# Recognition of a Sphingopyxis SOS-response repressor by a helical minibinder

The target was an SOS-response transcriptional repressor from Sphingopyxis, possibly a single domain of it. Its site combined helices and loops bearing arginines, histidines, small polar residues and a tyrosine.

Target sequence: MKADEEKLLAFIASRIEATGEAPTYREMRAHTGLQSNHGVALRIDRLCAQGHLVRNARVHRGLKLAGSPLGNIPTAELQAELARRERESGR

Starting binder, 68 residues: NSFLSRLPPKDLADLLGHADQLRRAAATWRRVRADGRSSPRDRRDAEEYLTDSAGDLIRVVRRILASQ

Here is the predicted structure of the unmutated complex.
């Protein structure tokens, strides 16, 4: 794994562990010094191919560490789902 | 047409890669906008991602045209 990929993976892991969510592209660019979102996306694609990350393209910030059971589900998505289920059970 | 066919292979790949990134950002923005559970922060982050990706593509286009 290349040094810039290792740096990016460590940052992503740190943010998921701290907040439950993957960092934004702007945050990843700032941390790594990469000059474009495309450059960041290429590294993420390589990390996924190497088995370090899993991407769910259907979820906002859907990047998670490989093997994580909770992953990086956005907090707002969880809260909205719980609120919806409370309404459905409406007792 | 002839403009794209005349680009050096590296410039064509760069252009297409940045265009694909913009497409992904637009898809993310549409998904976040349609999801009633999205927070104002989620919407701002998606707009930022879209705007930044568009700016990246514009910068690449301008660089290529300046090298012509």

All structures and changes in binding came from computation, not experiment. Mutations always refer to the binder, and each round was compared with the current lead, initially the starting design.

## Round 1: R31E+R37E

R31E+R37E ranked lower and was dropped. Binder R31 had only grazed target A57 and R58, and binder R37, in a loop, had no lasting partner. The variant could not be placed reliably, and these sparse contacts did not explain the loss.

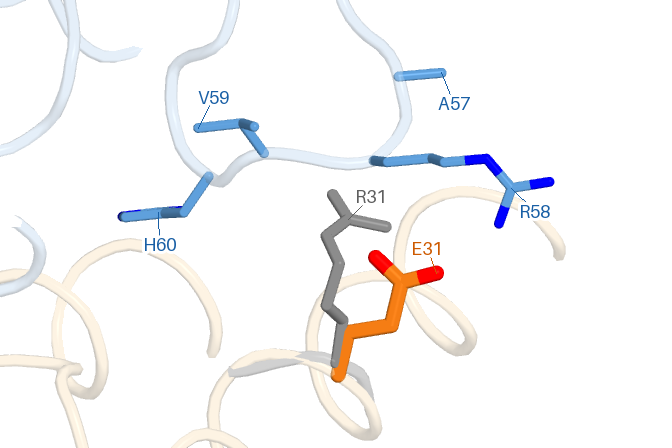
R31E overlaid on the earlier pose near target A57, R58 and H60, with the old side chain gray, the new one orange and target residues blue. The close-ups each come from a single predicted structure, whose polar contacts are dashed; the text follows the consensus of the predictions, so the two can differ.

## Round 2: H18N

H18N was predicted to bind better and became the current lead. The smaller asparagine in helix 2 rested against target H38, as the histidine had, so the contacts offered no clear reason for the gain.

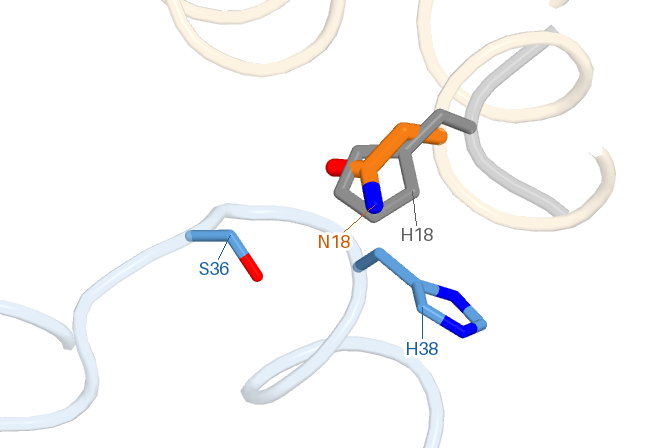
H18N beside target S36 and H38.

## Round 3: D56E

D56E ranked far worse and was rejected. In helix 3, D56 had formed a salt bridge with target R29, leaned on S36 and hydrogen-bonded to the N37 backbone. Glutamate held none of these, and the binder's pose changed. Since the charge was conserved, side-chain length probably mattered.

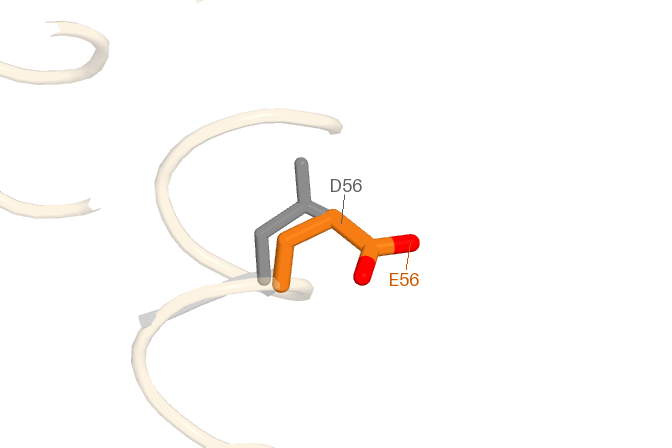
D56E, with the old binder overlaid on the new pose.

## Round 4: Q21F

Q21F was predicted to be neutral, leaving the current lead in place. The helix 2 glutamine had touched target N37 and H38, and phenylalanine also reached Y25 and A41. Binder D45 gained packing and a hydrogen bond with target H60, while binder Y49 traded target N37 for T24. The broader contact brought no clear advantage.

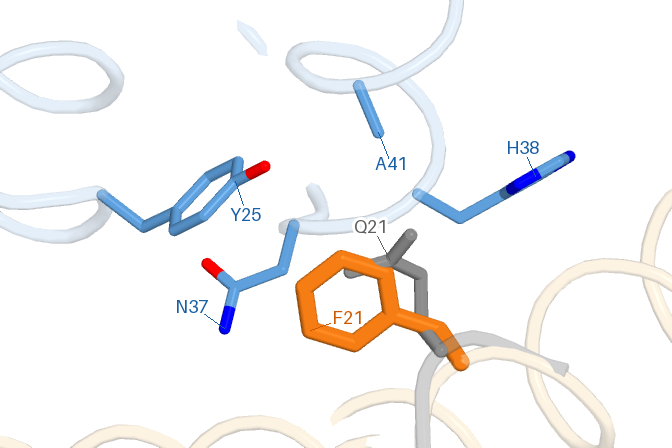
Q21F among target Y25, N37, H38 and A41.

## Round 5: Q21F+D42E

Q21F+D42E ranked higher, and both mutations were carried forward. F21 again covered target Y25, N37, H38 and A41. Binder D45 gained a hydrogen bond to target H60, and binder Y49 lost contact with target N37. Comparison with round 4 pointed to D42E as helpful alongside F21, although both acids at this helix 3 position lay against target H60.

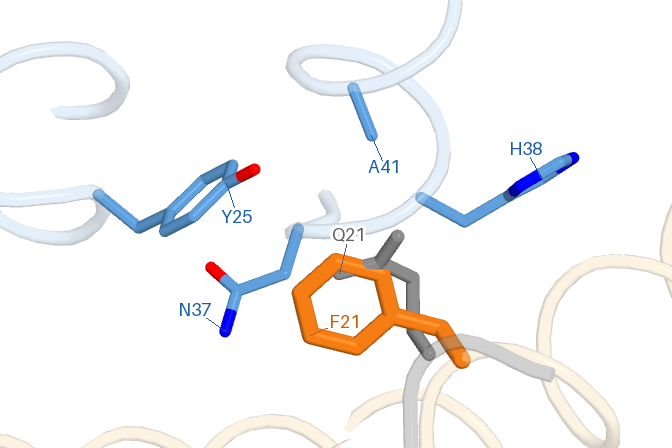
Q21F in the double mutant, with target Y25, N37, H38 and A41.

## Round 6: E48R

E48R was predicted to be strongly deleterious and was discarded. E48, in helix 3, had lain against target R26 in a salt bridge. Arginine found no stable partner and the binder sat differently, plausibly because the like charges repelled.

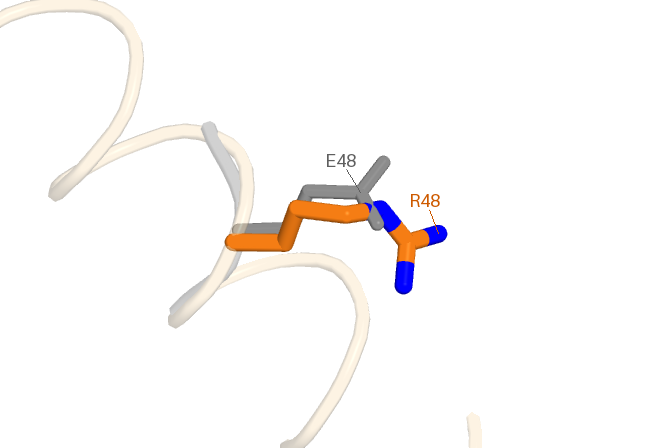
E48R, with the old binder superimposed on the new pose.

## Round 7: Y49R

Y49R ranked far lower and was not kept. The helix 3 tyrosine had rested on target T24 and Y25, whereas arginine made no consistent contact in an altered pose. A positive charge probably suited this packing position poorly.

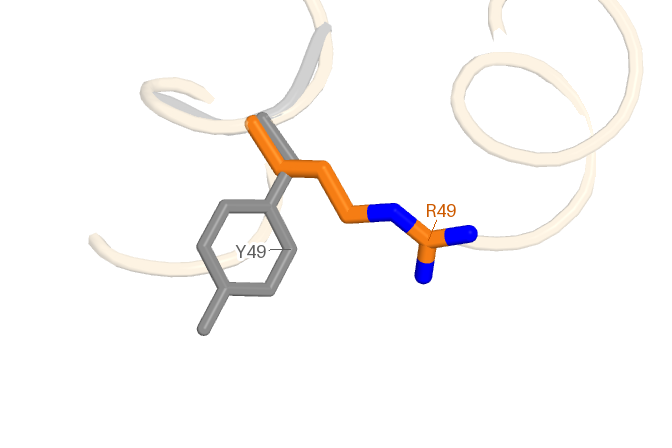
Y49R, with the old binder aligned to the new pose.

## Round 8: E42S+D56H

E42S+D56H was predicted to bind far worse and was rejected. No reliable pose emerged. E42 had touched target H60, and D56 had engaged target R29, S36 and N37. Losing the aspartate was a plausible cause, given round 3, but the mutations were not separated.

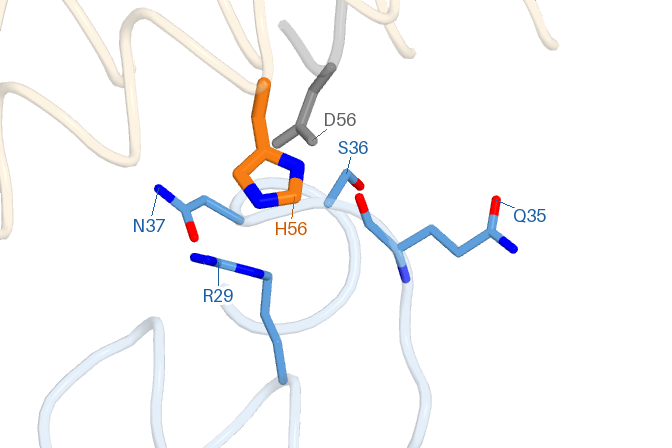
D56H near target R29, Q35, S36 and N37.

## Round 9: Y49I+R62E

Y49I+R62E ranked better and became the current lead. Isoleucine kept the contact with target Y25 but not T24, so an aromatic ring appeared dispensable. Binder position 62, in helix 3, had no persistent partner before or after, though added negative charge may have complemented the arginine-rich site. Neither mutation could be credited alone.

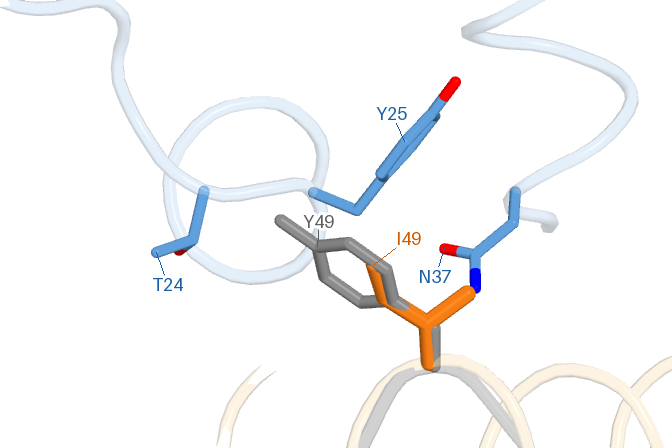
Y49I beside target T24, Y25 and N37.

## Round 10: A13L+R59K

A13L+R59K ranked about level with the current lead and was not adopted. A13, in helix 2, had merely brushed target H38, and leucine made no lasting contact. Lysine, like the arginine before it, left a positive charge near target R29.

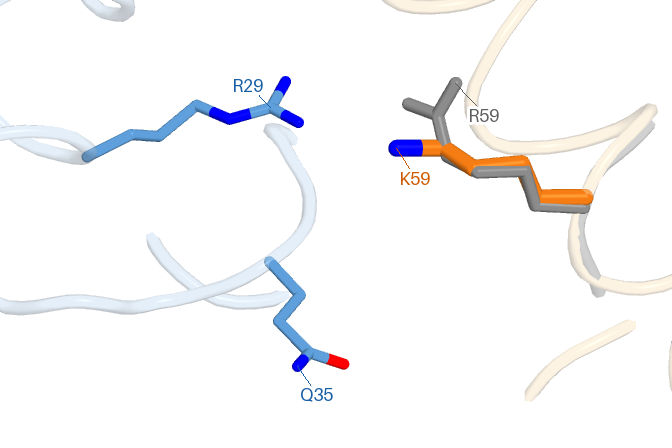
R59K near target R29 and Q35.

## Round 11: D45N+E48Y

D45N+E48Y was far inferior by the score and was dropped. In helix 3, N45 still touched target H60 but lost the hydrogen bond to it and the salt bridge to R61. Y48 lay against target R26 without pairing charges. Packing alone apparently could not replace these polar interactions together.

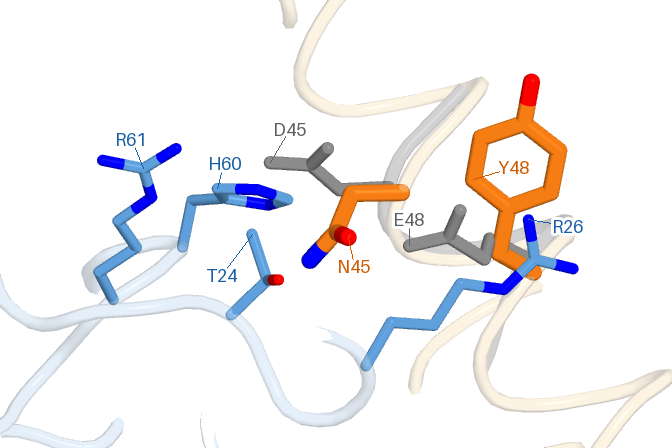
D45N+E48Y with target T24, R26, H60 and R61.

## Round 12: F21Q+E48Q

F21Q+E48Q ranked far worse and was set aside. The binder took a different pose, in which neither glutamine held a contact. Gone were both the ring's packing around target Y25 and H38 and the salt bridge to target R26.

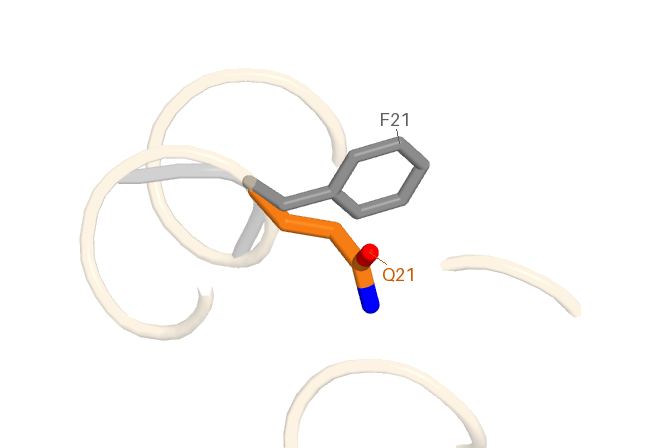
F21Q, with the old binder overlaid on the new pose.

## Round 13: E48Q

E48Q alone was predicted to be neutral, and the current lead kept E48. Glutamine stayed against target R26 without the salt bridge, which therefore seemed dispensable, perhaps because binder D52 also paired with that arginine. This implicated F21Q in round 12, at least in combination with E48Q.

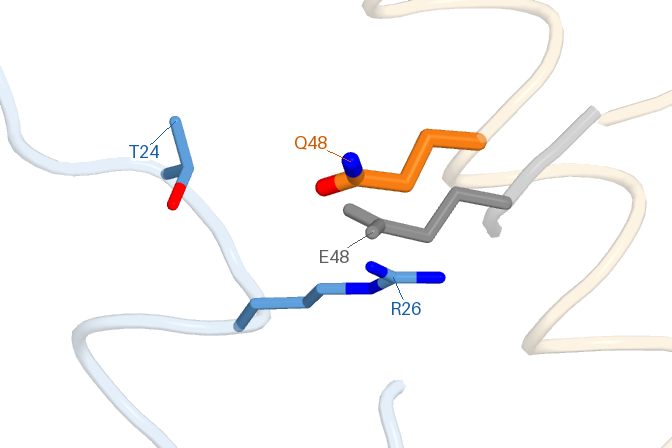
E48Q beside target T24 and R26.

## Round 14: D45T+D52S

D45T+D52S was predicted to bind much worse and was discarded. T45 lost the salt bridge to target R61 and only skimmed H60. S52, also in helix 3, exchanged packing and a salt bridge with target R26 for a hydrogen bond to N37. That bond was probably poor compensation for the lost charge pairing.

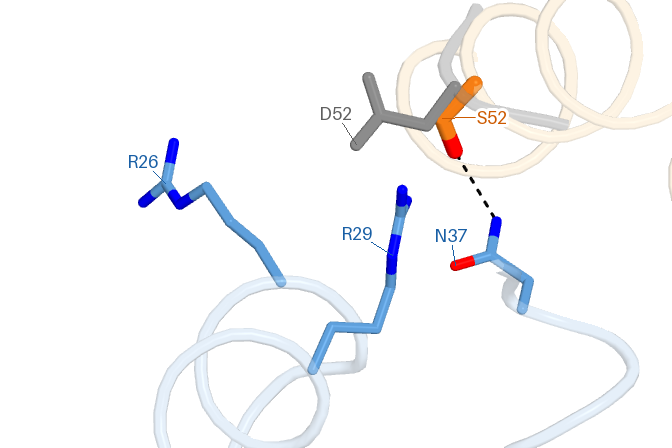
D52S among target R26, R29 and N37.

## Round 15: I49L+D52P

I49L+D52P ranked far lower and was rejected. I49 had contacted target Y25 and D52 target R26, but the variant had no dependable pose. Proline removed the charge and may have distorted helix 3, although leucine's share remained unknown.

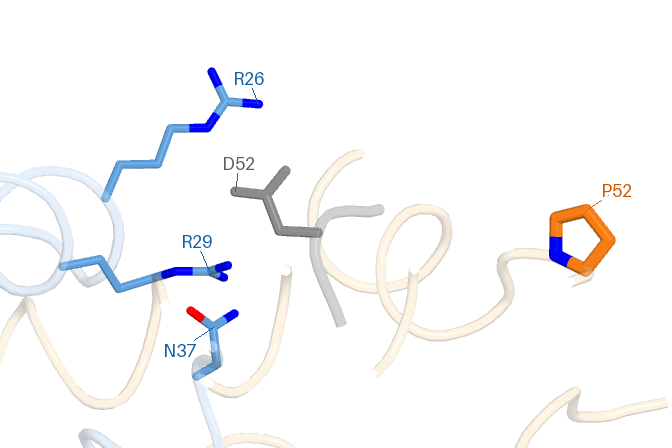
D52P overlaid on the earlier pose, near target R26, R29 and N37.

## Round 16: A13P+F21Y

A13P+F21Y was predicted to be deleterious and was not retained. Y21 still met target N37, H38 and A41 but lost Y25, while P13 lacked alanine's faint contact with target H38. The added hydroxyl, a proline in helix 2, or both could have been responsible.

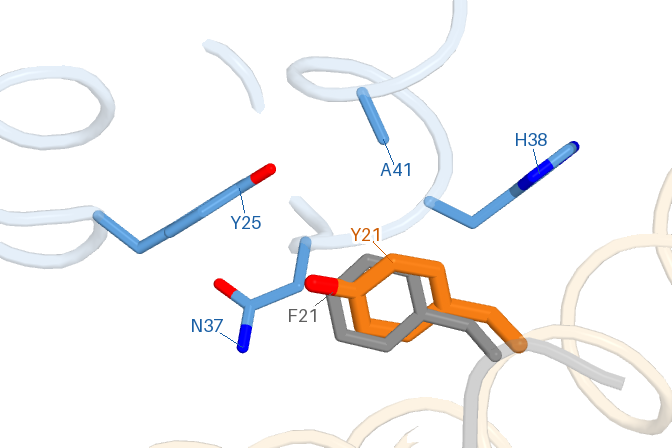
F21Y with target Y25, N37, H38 and A41.

## Round 17: D52W+D56Y

D52W+D56Y ranked far worse and was dropped. W52 leaned on target R29 and hydrogen-bonded to the Q35 backbone, Y56 touched target Q35 and S36, and binder R59 no longer sat near target R29. These changes apparently could not offset losing the salt bridges to target R26 and R29 and the hydrogen bond to the N37 backbone.

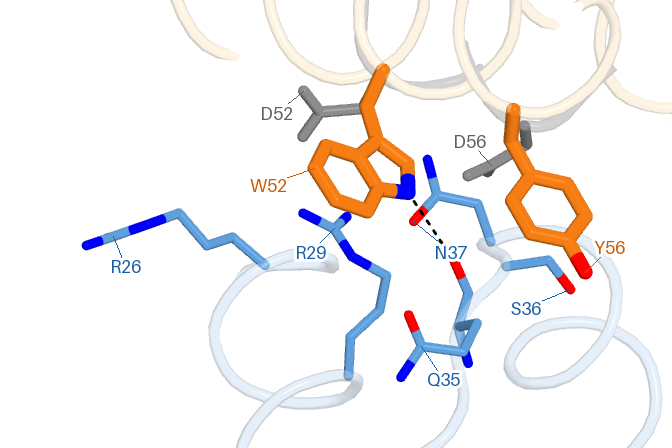
D52W+D56Y with target R26, R29, Q35, S36 and N37.

## The final design and what the predictions favored

The best design carried H18N+Q21F+D42E+Y49I+R62E. It ranked far better than the start, and its interface was predicted with confidence.

Final sequence: NSFLSRLPPKDLADLLGNADFLRRAAATWRRVRADGRSSPRERRDAEEILTDSAGDLIRVVERILASQ

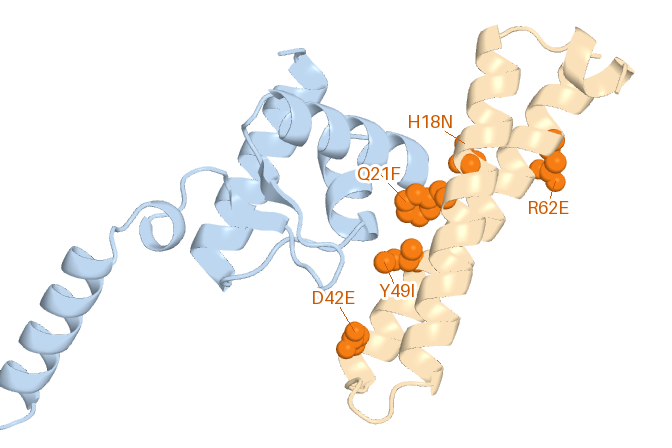
The final complex, with the target pale blue, the binder pale orange and side chains that differ from the start as orange spheres.

The predictions favored an acidic face on helix 3, with binder D45 meeting target H60 and R61, binder D52 meeting target R26, and binder D56 meeting target R29 and the N37 backbone. At position 56, even glutamate was a poor substitute. Position 48 accepted glutamate or glutamine against target R26. Binder R41 paired with target E21 and binder S53 hydrogen-bonded to target N37, but neither was varied.

Beside this face, the favored design placed hydrophobic F21 and I49 against target Y25, with the ring extending to N37, H38 and A41. Asparagine was preferred to histidine at binder position 18 and, alongside F21, glutamate to aspartate at 42.

The predictions disfavored arginine at binder position 48 or 49, as well as the combinations that put proline in a helix or replaced D45, D52 or D56 with uncharged residues, even bulky ones that made new contacts.